Student: The target is limonene-1,2-epoxide hydrolase from Sphingomonadaceae, and the starting design is a 91-residue minibinder. How does it sit?

Target: MDNKAVVTAFIDAWNELDWTTIESLLAEDIAYQNMPWEPYHGREAVMESLKSLGVEESDWITHNQIGEGDLVINERTDRVRMNGVWKSVKLMGIFRLRDGLICEWREYFDPGELAHDIPPPEHAR

Starting design: QKTALEAALEALKRAYKMGLIDEHALQQLEMAALLNFSDDDVGGSVTIKLKGKEYKFTMEREEDSREASFKLFEDGEEKLSVTEEVKLPNQ

Tutor: Its second helix lies along the target, with His24, Gln27 and Gln28 around the target's Tyr40, and Gln27, Glu30, Met31 and Leu34 against the target's Trp37. Its first strand and the following loop reach the target's Glu48, Ser52 and Asn83. The structures are predictions, and every binding outcome is inferred from them rather than measured.

Student: What does S45T + I48R do in the first strand?

Tutor: The predicted effect is negative. The binder's Ser45 makes a backbone hydrogen bond to the target's Asn83, and Ile48 rests against the target's Ser52. Neither replacement holds a contact. The binder shifts, and its Gln28 leaves the target's Ser49 and Ser52.

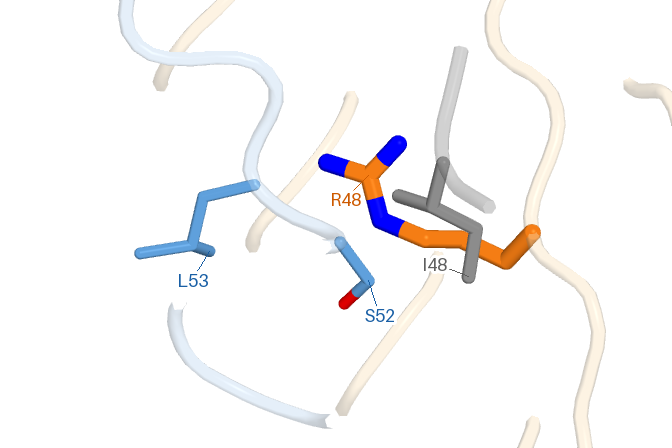
I48R near the target's Ser52 and Leu53, with the old side chain gray, the new one orange and target residues blue. Here and below, any dashes link polar atoms that lie close in one sampled model; the text follows the consensus of the predictions, so the two can differ.

Student: And M31S + K51A?

Tutor: That candidate is far inferior by the score, with no reliable placement on the target. The binder's Met31 normally nestles against the target's Asn34, Trp37 and Leu53, while the Lys51 backbone bonds to the target's Glu48. Serine may leave a greasy patch unfilled, though the substitutions cannot be judged separately.

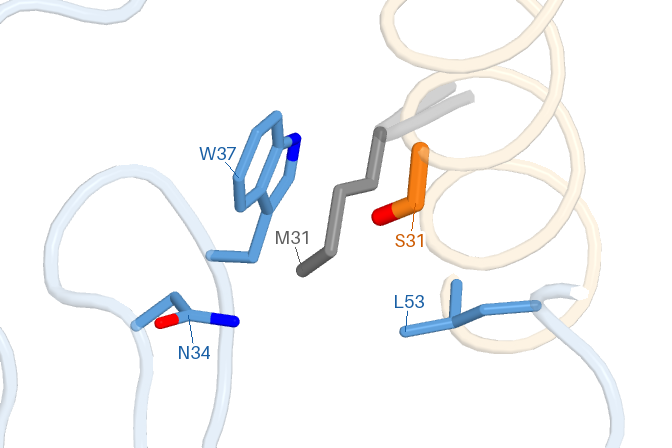
M31S with the target's Asn34, Trp37 and Leu53.

Student: How does A32E + S45N fare?

Tutor: It is predicted to destabilize the complex. The binder's Ala32 only grazes the target's Leu53, and glutamate finds no partner. Asn45 lacks the backbone bond to the target's Asn83. The binder also moves, pulling its Gln27 off the target's Trp37 and Glu38.

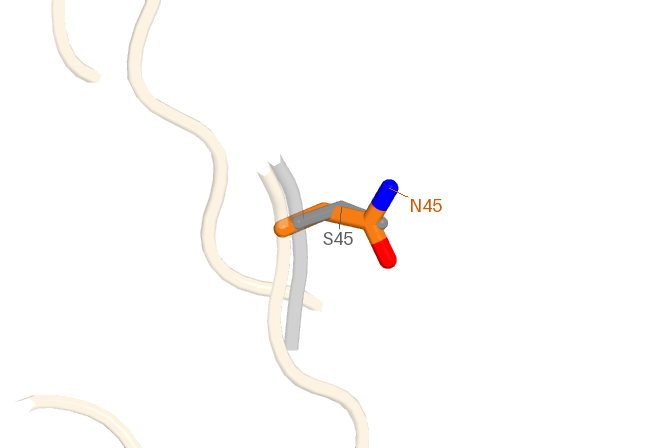
S45N, with the old binder overlaid on the new pose and no target residue close enough to draw.

Student: What about T47K?

Tutor: The predicted effect is neutral. The binder's Thr47 just brushes the target's Ser52 and Leu53, and lysine brushes only Ser52, so there seems little to lose. The starting design remains the best design so far.

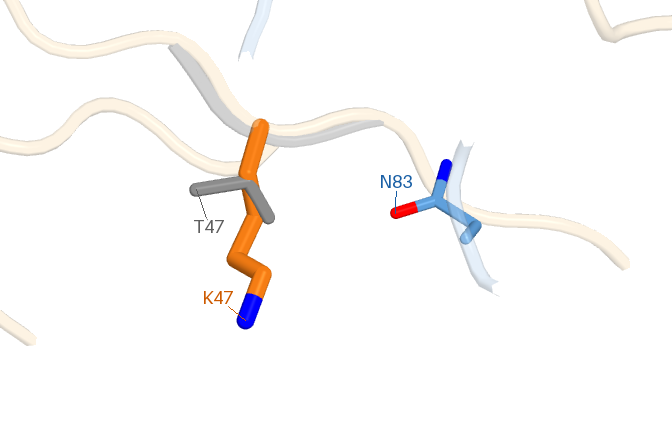
T47K with the target's Asn83.

Student: Suppose the substitutions are Q28K + L50Q.

Tutor: The result is inferior by the score. The binder's Gln28 hydrogen-bonds to the target's Tyr40, Ser52 and Ser49 backbone, and Leu50 leans on the target's Glu48 and Ser52. Neither new residue keeps those contacts. An amide both donates and accepts hydrogen bonds, whereas lysine only donates, which may be part of the cost.

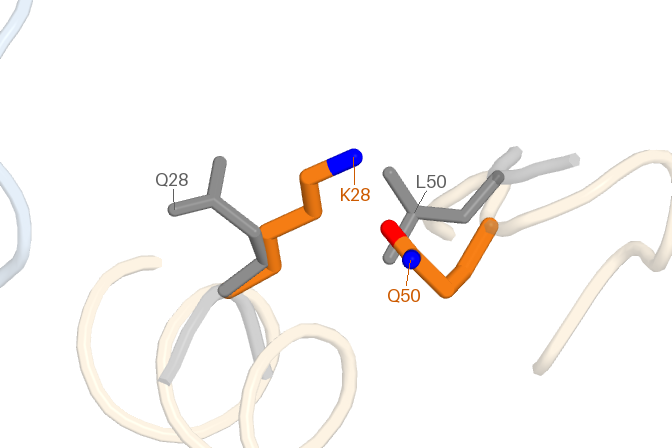
Q28K + L50Q, with the old binder overlaid on the new pose and no target residue within drawing range.

Student: What happens with M31R?

Tutor: It is predicted to destabilize the complex. Arginine still meets the target's Leu53 and adds a hydrogen bond to the target's Tyr32, but gives up methionine's contact with Asn34 and Trp37. The new bond probably cannot repay putting a charge among nonpolar side chains.

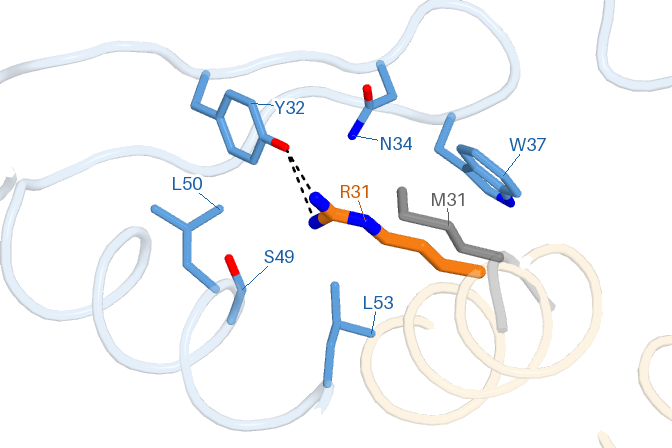
M31R with target residues including Tyr32, Asn34, Trp37 and Leu53.

Student: And H24L, earlier in that helix?

Tutor: Its predicted effect is negative. The binder's His24 lies against the target's Tyr40 and Glu48 and hydrogen-bonds to Ser49. Leucine retains none of this, suggesting that a flat, polar ring suits the spot better.

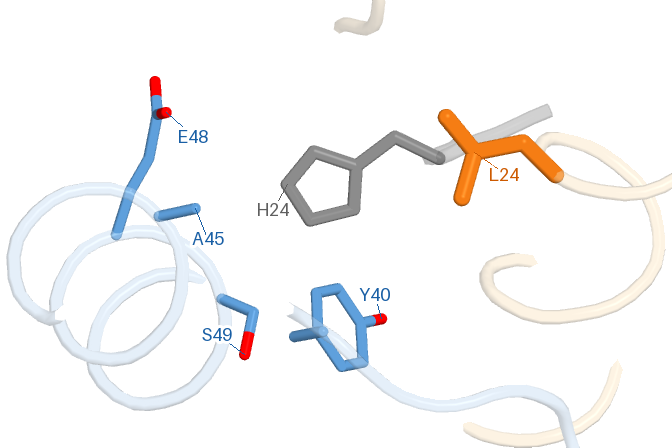
H24L with the target's Tyr40, Ala45, Glu48 and Ser49.

Student: What comes of H24K + Q27M?

Tutor: The predicted effect is strongly negative, and no dependable complex emerges. Besides removing the histidine ring, it replaces the binder's Gln27, which sits against the target's Trp37 and Tyr40 and bonds to the Glu38 backbone. Methionine cannot offer that bond, but either substitution could be responsible.

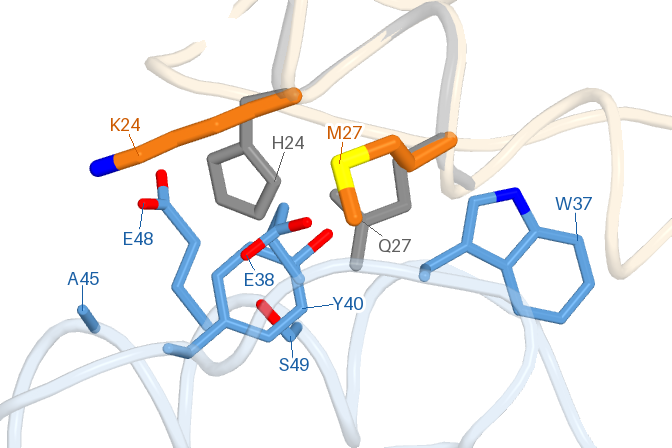
H24K + Q27M overlaid on the earlier pose, with target residues including Trp37, Glu38, Tyr40 and Ser49.

Student: How about Q27Y alone?

Tutor: It is far inferior by the score, and the binder's placement becomes uncertain. This isolates position 27. Tyrosine might seem a natural neighbour for the target's Trp37 and Tyr40, but it probably cannot reproduce glutamine's slim fit and backbone hydrogen bond.

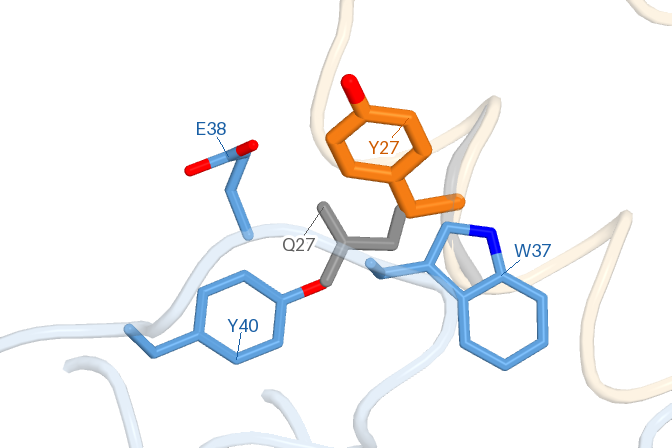
Q27Y overlaid on the earlier pose, with the target's Trp37, Glu38 and Tyr40.

Student: What does E30D + L35A give?

Tutor: It is predicted to destabilize the complex greatly, leaving no trustworthy pose. The binder's Glu30 both touches and hydrogen-bonds to the target's Trp37, while Leu35 covers the target's Met82. Both replacements are shorter, so lost reach is plausible at either site.

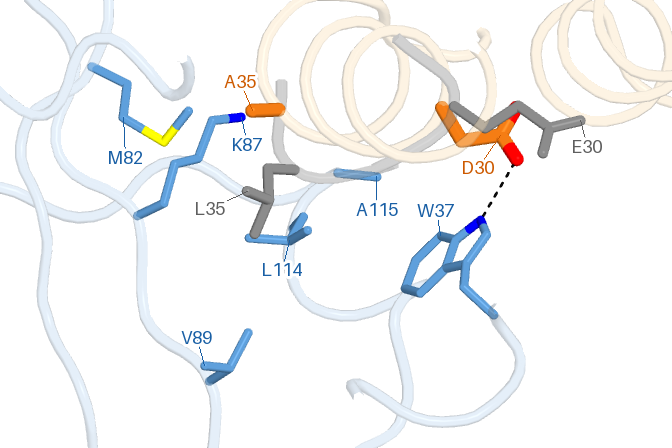
E30D + L35A with target residues including Trp37, Met82 and Leu114.

Student: And E77V, in the fourth strand?

Tutor: The predicted effect is negative, although neither side chain has a lasting contact with the target. Elsewhere, the binder's Ser45 and Leu50 lose their contacts, and its Glu23 approaches the target's similarly charged Glu38. The contacts don't show why a distant substitution does this.

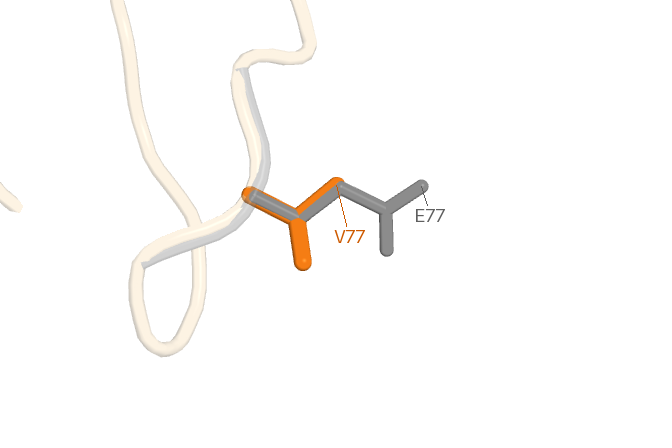
E77V, with the old binder overlaid on the new pose and no target residue near enough to show.

Student: Where does V46Q + K51R come out?

Tutor: It is inferior by the score. The binder's Arg51 keeps the backbone bond to the target's Glu48, but Gln46 loses valine's faint touch on the target's Asn83, and the binder's Ser45 and Leu50 lose contacts too. Valine favors strands, so replacing it may unsettle this one, though that is untested alone.

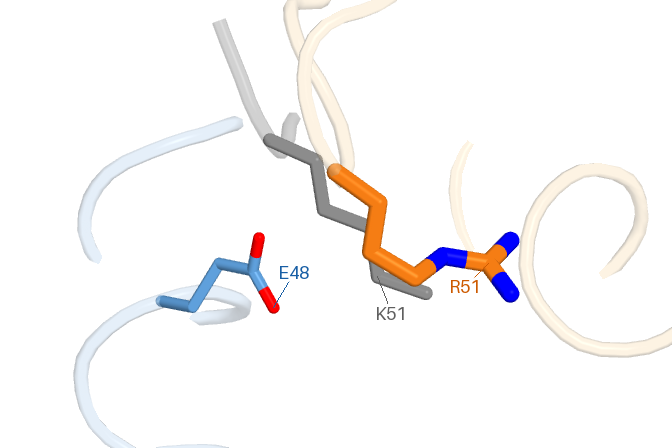
K51R with the target's Glu48.

Student: What is the effect of M31L?

Tutor: It is predicted to stabilize the complex, and this candidate becomes the best design so far. Leucine keeps methionine's contact with the target's Trp37 and Leu53, dropping Asn34. With no contact added, the gain may come from a less flexible hydrophobic side chain that fits well, a reading consistent with the serine and arginine candidates.

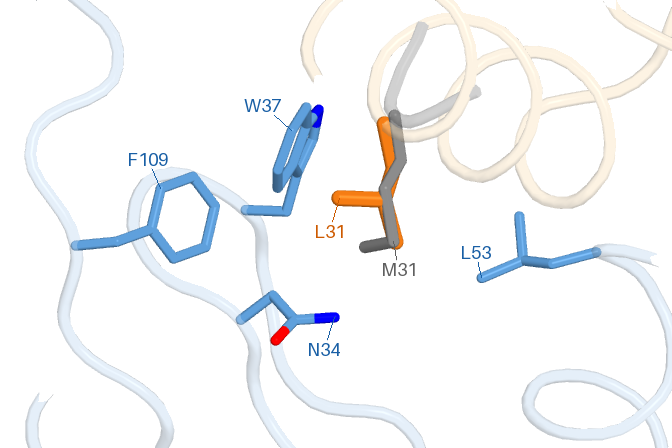
M31L with the target's Asn34, Trp37, Leu53 and Phe109.

Student: With Leu31 in place, what about Q28N + E84K?

Tutor: The predicted effect is negative. The binder's Asn28 still hydrogen-bonds to the target's Tyr40, Ser49 and Ser52, but no longer packs against Tyr40. The binder's His24 and Lys49 lose hydrogen bonds as well. The shorter amide may fit less well, though E84K, which makes no contact, could contribute.

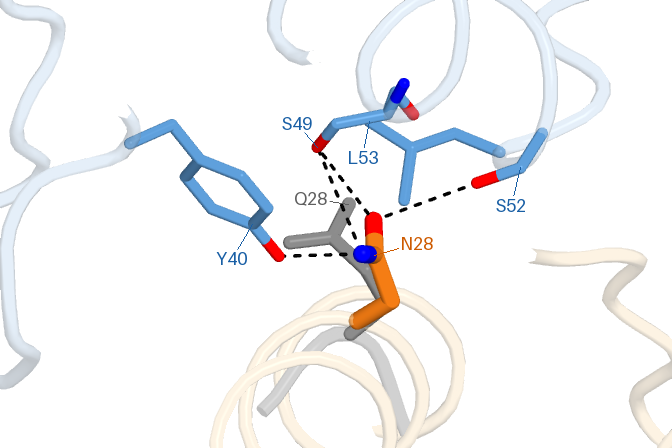
Q28N with the target's Tyr40, Ser49, Ser52 and Leu53.

Student: And A32D?

Tutor: It is far inferior by the score. Aspartate only skims the target's Ser52 and Leu53, yet the binder shifts, its Glu30 stops packing against the target's Trp37, and its Gln28 loses the bond to the target's Ser49 backbone. An acid beside Leu53 seems unwelcome, which also fits the earlier glutamate candidate.

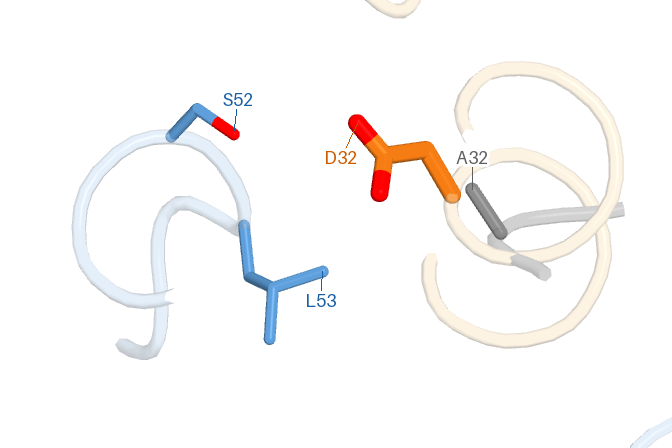
A32D with the target's Ser52 and Leu53.

Student: How does N36S + K51G do?

Tutor: The predicted effect is positive, making it the best design so far. The binder's Asn36 hardly reaches the target's Met82 and Lys87, whereas serine settles against Met82 and Asn83. Gly51 keeps the backbone bond to the target's Glu48, which needs no side chain. The binder's Phe37 gains a backbone bond to the target's Lys87 and its Leu5 meets the target's Ala115, although its His24 and Lys49 lose hydrogen bonds. The small serine may allow a closer approach, but the credit belongs to the pair.

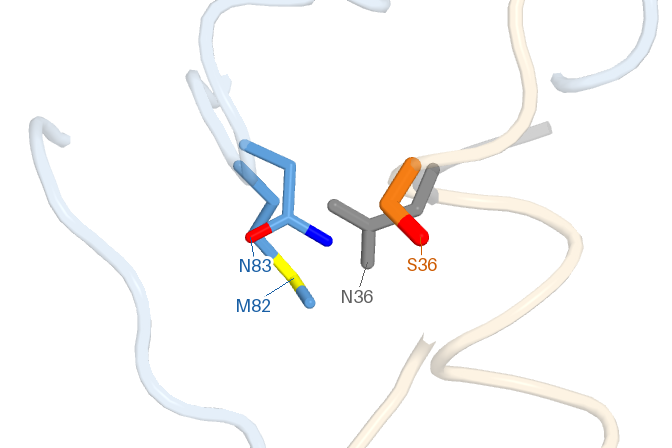
N36S, with the old binder overlaid on the new pose, beside the target's Met82 and Asn83.

Student: What does K79V do?

Tutor: It is about level by the score, so it is not carried forward. Neither lysine nor valine engages the target from this fourth-strand position.

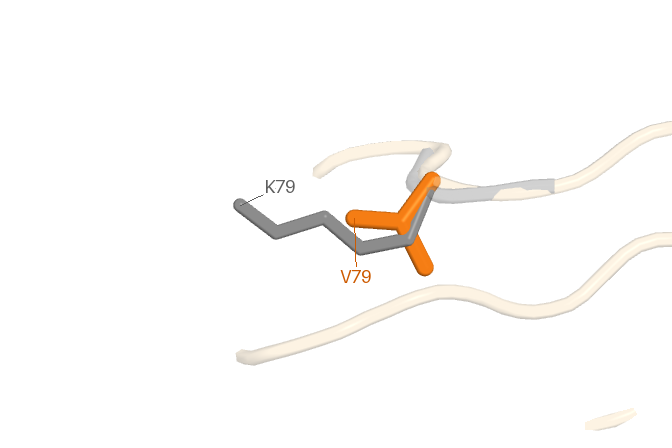
K79V, with no target residue close enough to draw.

Student: Which design is best overall?

Tutor: The one carrying M31L + N36S + K51G. It is far superior to the start by the score, and its interface is predicted with confidence.

Final design: QKTALEAALEALKRAYKMGLIDEHALQQLELAALLSFSDDDVGGSVTIKLGGKEYKFTMEREEDSREASFKLFEDGEEKLSVTEEVKLPNQ

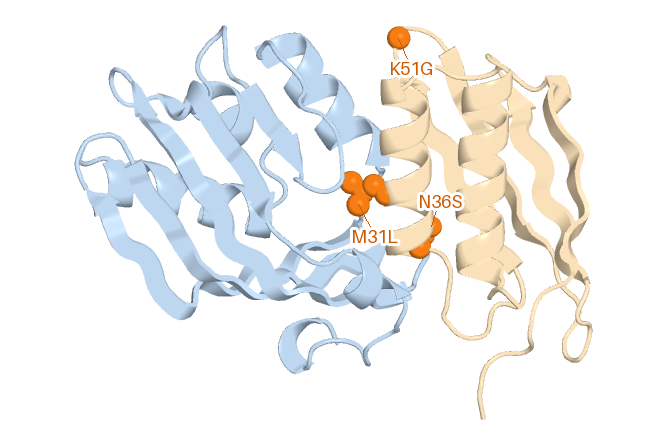
The final complex, with the target pale blue, the binder pale orange and side chains that differ from the start as orange spheres.

Student: So what does this target want from a binder?

Tutor: The predictions favor a helix that covers the target's Trp37, Leu53, Met82 and Leu114 with nonpolar side chains, here the binder's Leu31, Leu34 and Leu35. Beside them, they favor the binder's His24 against the target's Tyr40, Gln27 bonding to the target's Glu38 backbone, Gln28 among the target's Tyr40, Ser49 and Ser52, and Glu30 reaching the target's Trp37.

At the edges, they favor small residues at binder positions 36 and 51, at least together, and preserved backbone bonds to the target's Asn83, Lys87 and Glu48. They disfavor arginine at binder position 31, an acid at 32, tyrosine at 27, leucine at 24, and shortening 30 and 35 together. Even a position away from the interface, such as the binder's Glu77, cannot be assumed free to change.